# Side-chain swaps in a minibinder for a Streptomyces I42 family protease inhibitor

Target, a Streptomyces protease inhibitor I42 family protein or one domain of it: MTREGPTSEVTAFGGSVVIQLPESPTTGYRWELEGENDRVHIASSTFEEIRHAERLAGGGGMRIVRLDVIGAEPLRLGFALRRQWDTEPIERRVVVVTFAD

Starting binder, 79 residues: GLTLKVIDSEFDKDLGEFTYKVKLSNGKSATLKIKVTKVSDNSALAVISYKKLTEDEAYLVLKDIVDEVESYAEYKLNQ

This is the structural model for those sequences.
């Protein structure tokens, strides 16, 4: 069953935007941008751990997705959290991109 | 004793291979890989390899990742 996650807003500056989504590296679930969009190119997708206390058991972090975006109209981007061998995601989120320029 | 944390992971769908980047509390970095292959209609084999980890440290990583590896093994058995 796919959960509907929160909708968030981010602002693009100079055709660039960074989207951060929570992830754990040991579960196999990874955030992916859904669909094709000629206004959007994925520049990178990297994982960064969240640091709390020095010796916390387990791990968690953020998927950092850097996008190159064009145009000036707001973009609604869907992201899905899924294991690569599963057909259905366990969660979807919408990120609305607005443009500062 | 030493603790460790998985700080990144990758999955190669073509190879059926998981790669985990591991950091230990003493600052050491290491890698653990698991390759899953179907060996019969009802069984899959997980081959584990690692560098810069002791057997005990590798076991700690395995405990964290068993659920996702078993999920993939089950997927392979149903193909």
């Amino acid at each position: 069953m796919t959960r509907e996650g929160p909708t968030s807003e981010v602002t693009a500056f100079g055709g660039s935007v960074v989207i951060q989504l929570p992830e754990s590296p040991t579960t196999g679930y990874r955030w992916e941008l859904e669909g094709e969009n000629d206004r959007v190119h994925i520049a990178s997708s990297t994982f960064e751990e969240i640091r709390h206390a020095e010796r916390l058991a387990g791990g968690g972090g953020m998927r950092i997705v850097r996008l190159d975006v064009i145009g000036a109209e707001p973009l609604r981007l869907g992201f899905a959290l899924r294991r690569q061998w599963d057909t259905e995601p366990i969660e979807r989120r919408v990120v609305v991109v607005t443009f500062a320029d | 004793g030493l603790t460790l944390k998985v700080i990144d992971s990758e999955f190669d769908k073509d190879l059926g291979e998981f790669t985990y980047k591991v950091k230990l509390s003493n600052g050491k970095s290491a890698t653990l890989k698991i390759k899953v292959t179907k060996v019969s209609d009802n069984s899959a084999l997980a081959v584990i390899s690692y560098k810069k980890l002791t057997e005990d440290e590798a076991y700690l990583v395995l405990k964290d990742i068993v659920d996702e590896v078993e999920s993939y093994a089950e997927y392979k058995l149903n193909q």

The site includes the target's Pro25–Gly28 and Arg83–Asp86 loops and a strand carrying Glu49. The binder meets it mainly with its first strand and its helix. All structures and outcomes here are computed, not measured.

Every swap is in the binder. Each mutant is made from and compared with the baseline, the best design so far.

## Ile7Thr and Glu68Arg

Is this mutant better, worse or tied?

Prediction: Worse. No reliable bound pose emerges. Ile7 only grazes target Phe47 and Glu49, while Glu68 rests on target Thr27 and Gly28 and hydrogen-bonds to the Gly28 backbone. Arginine may be too bulky there, though either swap could be responsible.

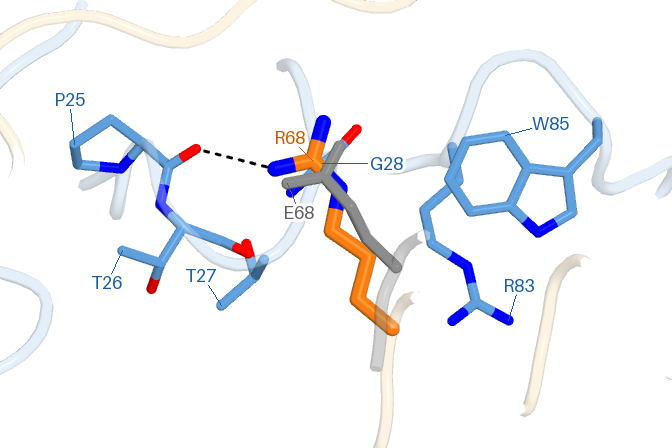
Glu68Arg near target Thr27 and Gly28, with the old side chain gray, the new one orange and target residues blue. Throughout, dashed lines are the polar contacts of just the one model drawn; the description keeps to bonds found in a majority of the models.

## Leu24Ala

Is the binder improved by Leu24Ala?

Prediction: It appears not; binding worsens, and the pose becomes uncertain. Leu24, on the second strand, has no lasting contact with the target, so contacts do not explain this. It may support the binder's fold.

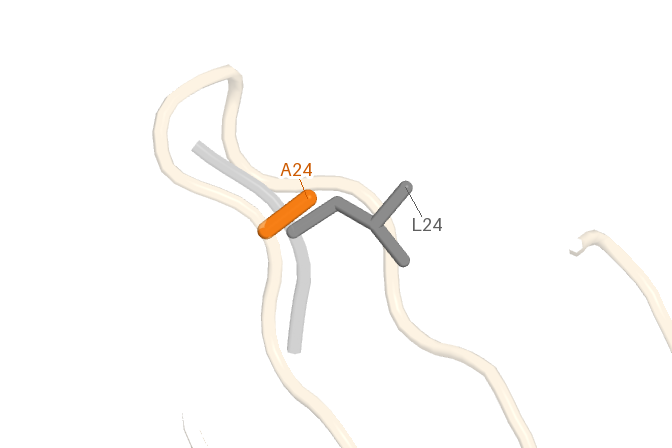
Leu24Ala, with no target residue close enough to draw.

## Lys13Glu

How does Lys13Glu affect the favourability of binding?

Prediction: It goes down, with no dependable pose. This loop lysine makes no consistent target contact, so the cause is unclear. A negative charge may be unwelcome here.

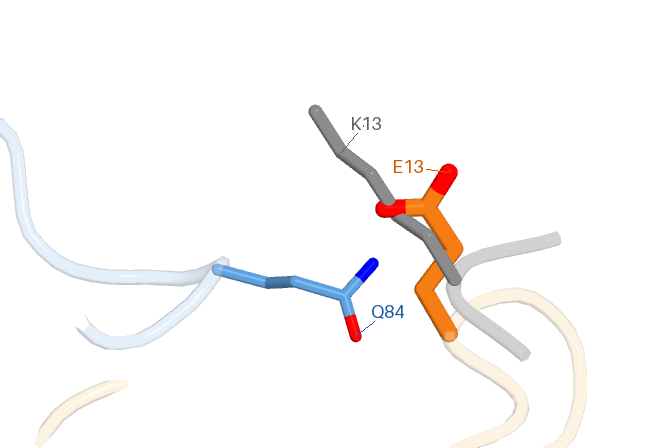
Lys13Glu near target Gln84.

## Asp64Asn and Ser71Trp

Assume both swaps are introduced. Does binding drop?

Prediction: Yes, it drops, and the placement is unresolved. In the baseline helix, Asp64 lies against target Thr26, and Ser71 hydrogen-bonds to target Arg83 and Trp85. Tryptophan could crowd that spot, but neither swap is tested alone.

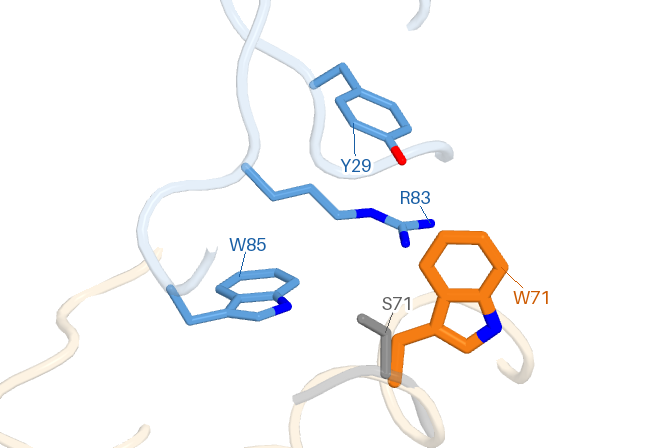
Ser71Trp overlaid on the baseline pose, with target Tyr29, Arg83 and Trp85.

## Lys5Tyr, Phe11Asp and Glu68Val

Is this mutant's binding stronger or weaker?

Prediction: Weaker, without a convincing pose. The swaps remove Lys5's salt bridge partnership with target Glu49, the Phe11 ring that covers target Gln84 and Trp85, and the Glu68 side chain beside target Gly28. Any of these changes might contribute.

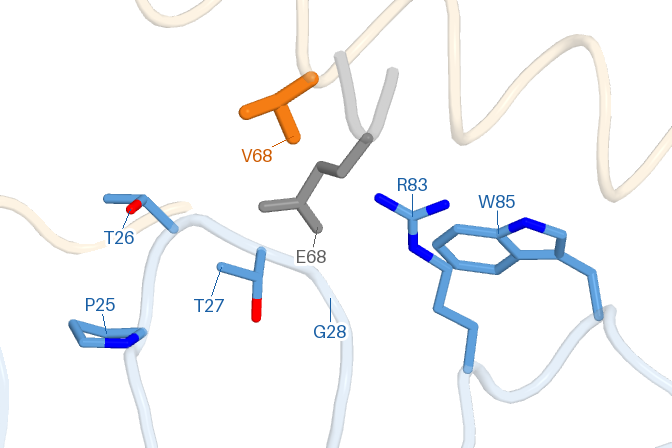
Glu68Val overlaid on the baseline pose, near target Thr27 and Gly28.

## Phe18Val, Asp67Trp and Tyr72Lys

Are these swaps deleterious to binding?

Prediction: Yes, and the bound arrangement is in doubt. Phe18 and Tyr72 both press against target Trp85, whereas Asp67 only brushes target Arg83. Losing two rings around the tryptophan is a plausible cause.

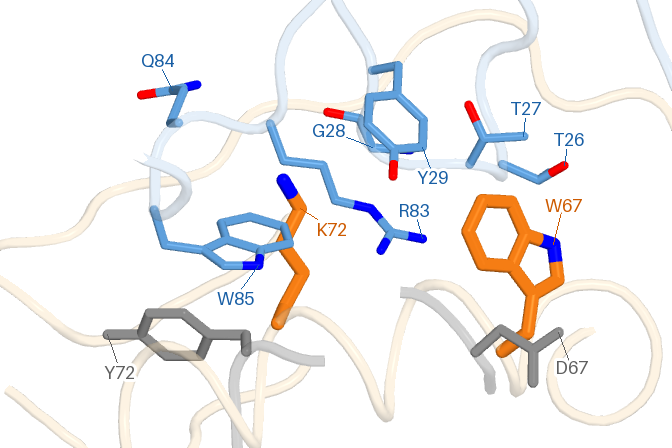
Tyr72Lys and Asp67Trp overlaid on the baseline pose, near target Arg83 and Trp85.

## Tyr75Phe

Is the Tyr75Phe mutant better, worse or tied?

Prediction: Tied, so the baseline keeps tyrosine. Either ring at this helix position sits against target Trp85, suggesting that the hydroxyl adds little.

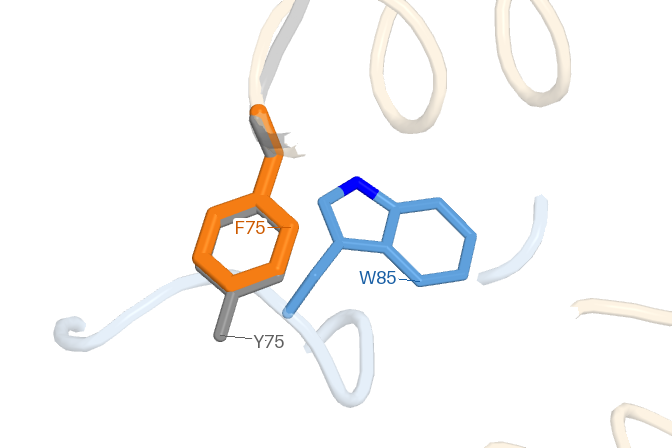
Tyr75Phe beside target Trp85.

## Val6Ser, Phe11Ser and Tyr72Leu

Do these swaps improve the binder?

Prediction: It appears not; binding worsens, and no clear pose forms. Val6 contacts target Pro25 and Thr26, while Phe11 and Tyr72 flank target Trp85. The smaller replacements probably offer both loops too little nonpolar surface.

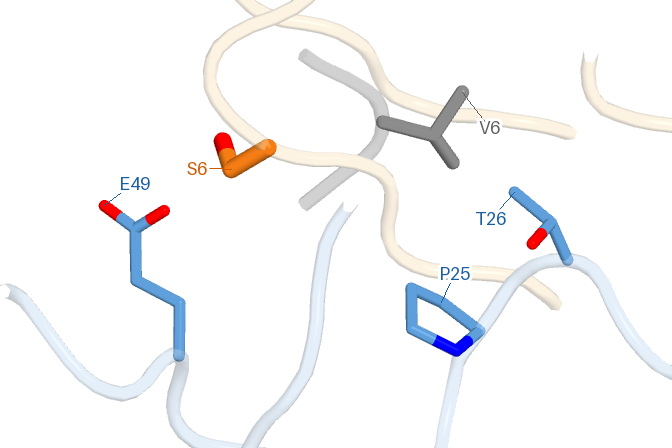
Val6Ser overlaid on the baseline pose, with target Pro25, Thr26 and Glu49.

## Ile7Val and Phe11Val

How does this pair affect the favourability of binding?

Prediction: It goes down, leaving the pose uncertain. Ile7 hardly reaches the target, so suspicion falls on Phe11. Valine is nonpolar but may be too short to cover target Gln84 and Trp85.

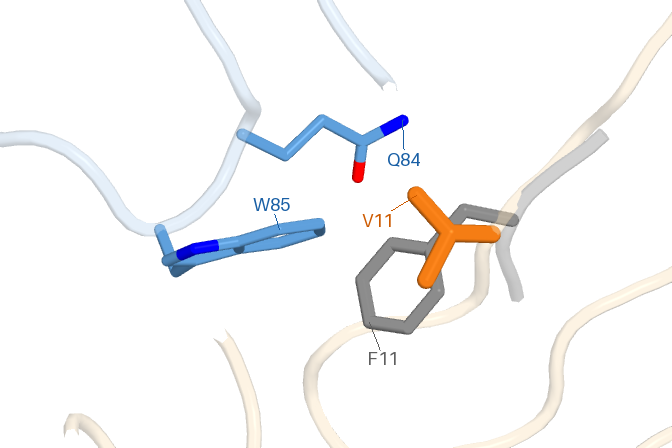
Phe11Val beside target Gln84 and Trp85.

## Glu68Ala

Assume Glu68Ala is introduced. Does binding drop?

Prediction: No, it rises sharply, and this mutant becomes the baseline. Alanine gives up the hydrogen bond to target Gly28 but still touches Thr27. Elsewhere, binder Glu10 gains a salt bridge with target Arg30. A small side chain may let the helix settle against the loop, consistent with the poorer arginine and valine mutants.

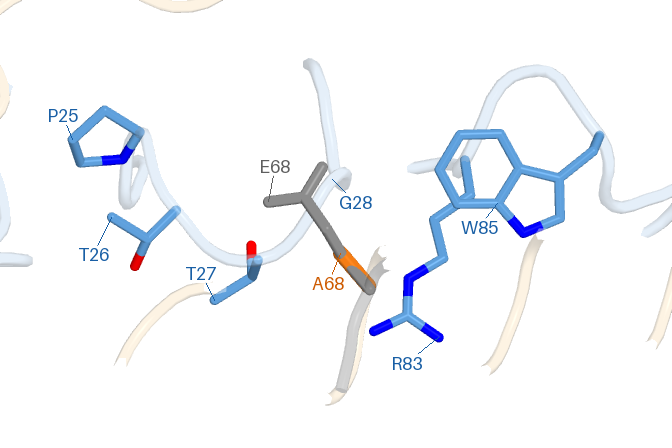
Glu68Ala near target Thr26, Thr27 and Gly28.

## Gly1His, Ile65Val and Tyr72Phe

Is this mutant's binding stronger or weaker?

Prediction: Stronger, and all three swaps carry forward. Position 1 has no regular target contact before or after. Val65 keeps isoleucine's contact with target Thr26, and Phe72 keeps tyrosine's with target Trp85. The trimmed side chains may fit more neatly, but credit cannot be divided.

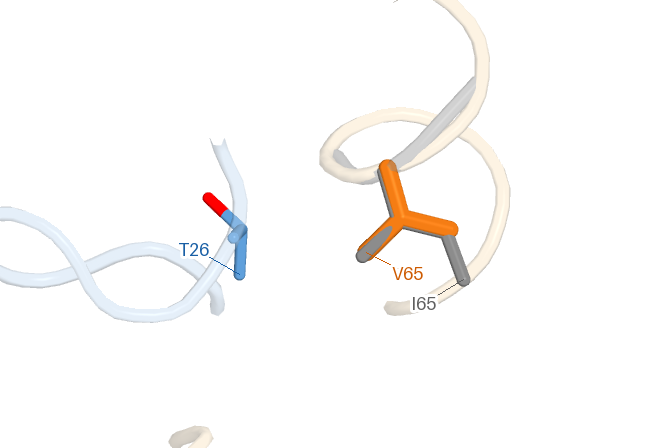
Ile65Val beside target Thr26.

## Ser71Pro

Is Ser71Pro deleterious to binding?

Prediction: Yes, severely, and no trustworthy pose remains. Proline lacks a hydroxyl for serine's hydrogen bonds to target Arg83 and Trp85, and it tends to distort helices. Both effects could matter.

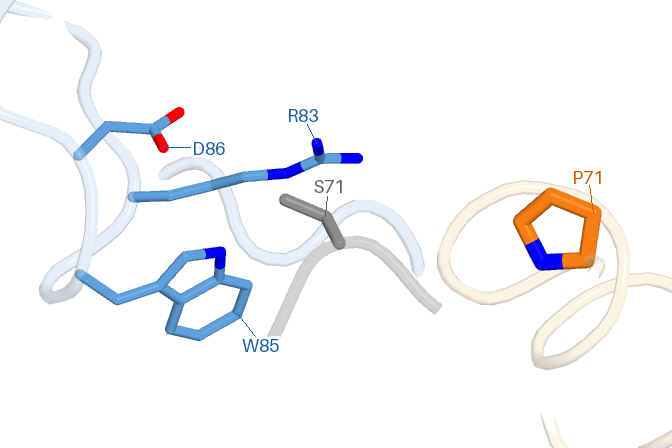
Ser71Pro overlaid on the baseline pose, with target Arg83, Trp85 and Asp86.

## Val6Met

Is the Val6Met mutant better, worse or tied?

Prediction: Much worse. Valine touches both Pro25 and Thr26 of the target, whereas methionine keeps only Pro25. Together with the serine mutant, this suggests that the strand position suits a compact, branched, nonpolar side chain.

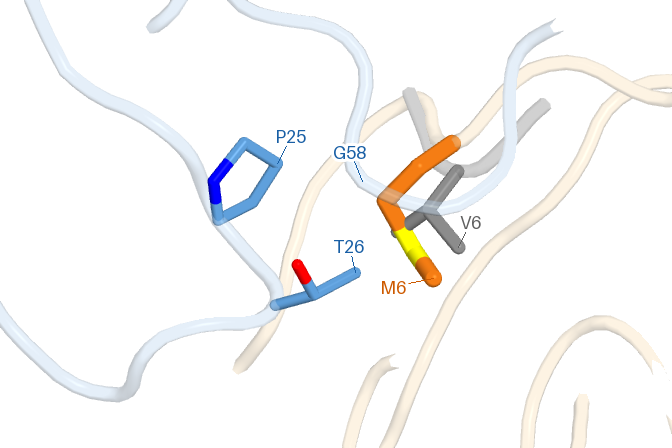
Val6Met with target Pro25, Thr26 and Gly58.

## Asp8Asn, Lys13Met and Lys23Arg

Do these swaps improve the binder?

Prediction: It appears so, and all three join the baseline. Asn8, like aspartate, only skims target Pro25 and Phe47. Where Lys13 just reaches target Gln84, methionine lies against both Gln84 and Trp85. Position 23 goes from no lasting contact to a salt bridge with target Glu49, despite the like charge of target Arg51 nearby.

Binder Ile7 and Ser9 also gain packing against target Glu49 and Pro25, respectively. The added nonpolar cover and charge pairing may both help.

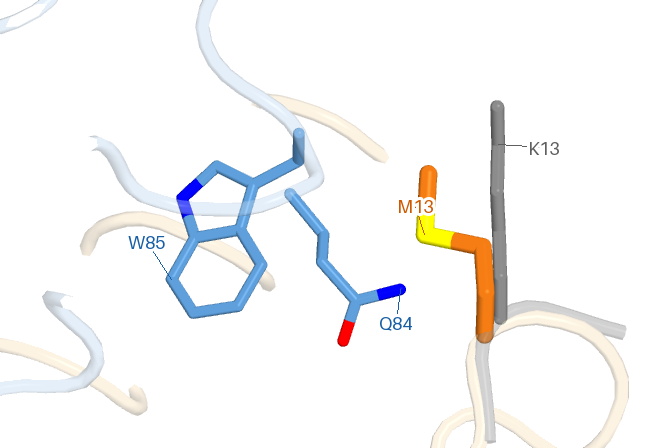
Lys13Met beside target Gln84 and Trp85.

## Lys5Phe, Asn8Met and Ala68Asn

How do these swaps affect the favourability of binding?

Prediction: It falls steeply, with no reliable pose. Phenylalanine cannot reproduce Lys5's salt bridge with target Glu49 or a side-chain hydrogen bond to the target Ile50 backbone. Asparagine also puts bulk back beside target Thr27. Asn8 makes little contact, but no swap can be singled out.

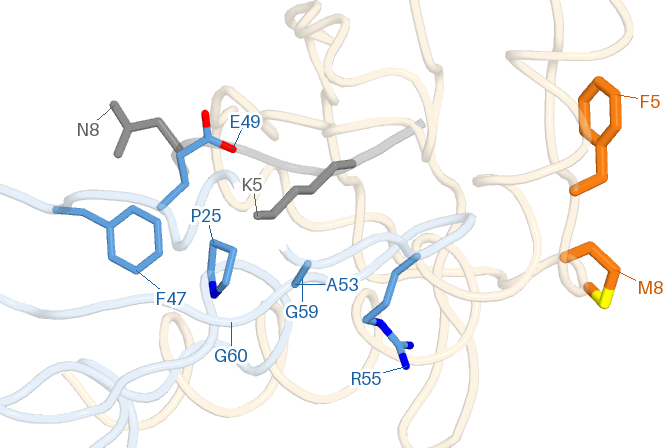
Lys5Phe and Asn8Met overlaid on the baseline pose, near target Pro25, Phe47 and Glu49.

## Val65Leu

Assume Val65Leu is introduced. Does binding drop?

Prediction: Yes, it drops. Leucine still meets target Thr26, and binder Val6 even gains contact with target Ala57, so the contacts leave the loss unexplained. The shorter valine may simply fit better.

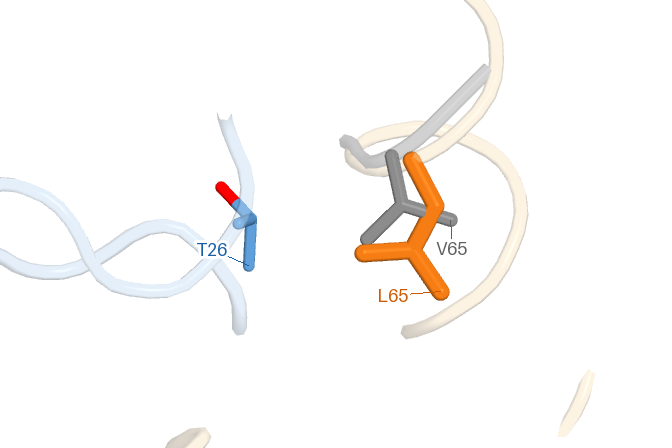
Val65Leu beside target Thr26.

## Tyr20Ile

Does Tyr20Ile make binding stronger or weaker?

Prediction: Much weaker. Tyr20, on the second strand, lightly touches target Pro25 and Thr26, and isoleucine loses that contact. Binder Asp64 gains a backbone hydrogen bond to Thr26, but Lys5 loses its salt bridge with target Glu49. The ring may help position neighbouring binder residues.

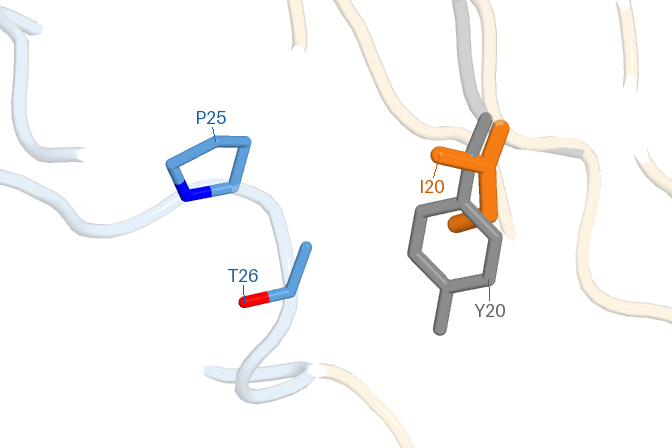
Tyr20Ile near target Pro25 and Thr26.

## Leu4Val and Ser29Ile

Is this pair deleterious to binding?

Prediction: No, it is advantageous, and both swaps are kept. The contacts do not show why: Val4 loses leucine's packing and backbone hydrogen bond with target Ala57, and position 29 has no lasting target contact either way. Valine and isoleucine both favour strands, so they may steady the binder's sheet.

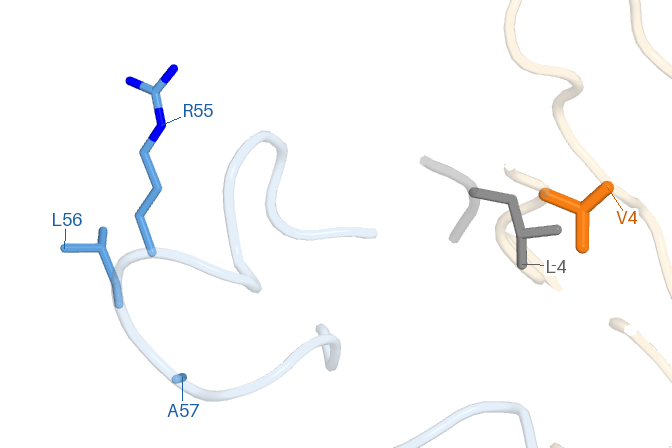
Leu4Val near target Arg55, Leu56 and Ala57.

## Asn26Asp and Asn42Lys

Is this mutant better, worse or tied?

Prediction: Tied, so neither swap is kept. Both positions lie in binder loops without consistent target contact before or after, which probably explains why the new charges matter little.

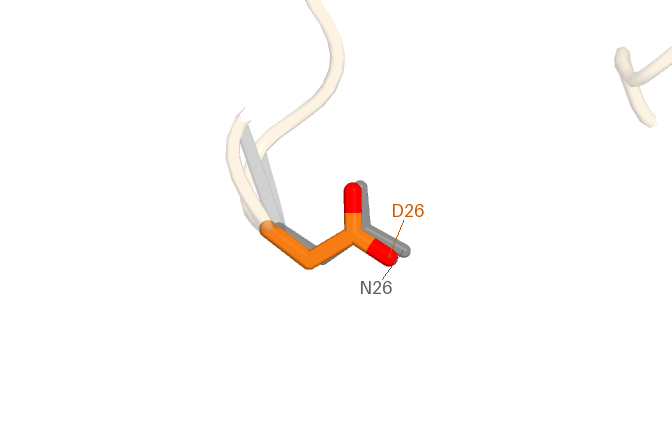
Asn26Asp, with no target residue close enough to draw.

## The final design

The best design carries Gly1His, Leu4Val, Asp8Asn, Lys13Met, Lys23Arg, Ser29Ile, Ile65Val, Glu68Ala and Tyr72Phe. Its interface is modelled with confidence, and it is predicted to bind far better than the starting binder.

Final binder: HLTVKVINSEFDMDLGEFTYKVRLSNGKIATLKIKVTKVSDNSALAVISYKKLTEDEAYLVLKDVVDAVESFAEYKLNQ

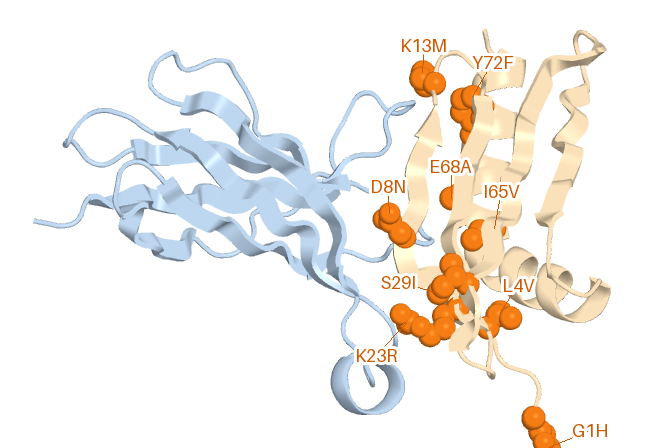
The final complex, with the target pale blue, the binder pale orange and side chains that differ from the start as orange spheres.

## What this target wants

Around target Trp85, the predictions favour broad nonpolar cover from binder Phe11, Met13, Phe18, Phe72 and either Tyr75 or Phe75, with Ser71 hydrogen-bonding to target Arg83 and Trp85.

Against the target's Pro25–Gly28 loop, they favour compact side chains: binder Val6, Val65 and especially Ala68. Binder Ser9 hydrogen-bonds to the Pro25 backbone, and Asp64 rests on Thr26.

The favoured design also pairs charges, matching binder Lys5 and Arg23 with target Glu49, and binder Glu10 with target Arg30.

The predictions argue against methionine at binder position 6, leucine at 65, proline at 71 and glutamate at 13. Mutants that enlarge position 68 or strip rings from around target Trp85 also fare poorly, though always alongside other swaps. Binder Tyr20 and Leu24 appear worth keeping despite making little or no direct contact.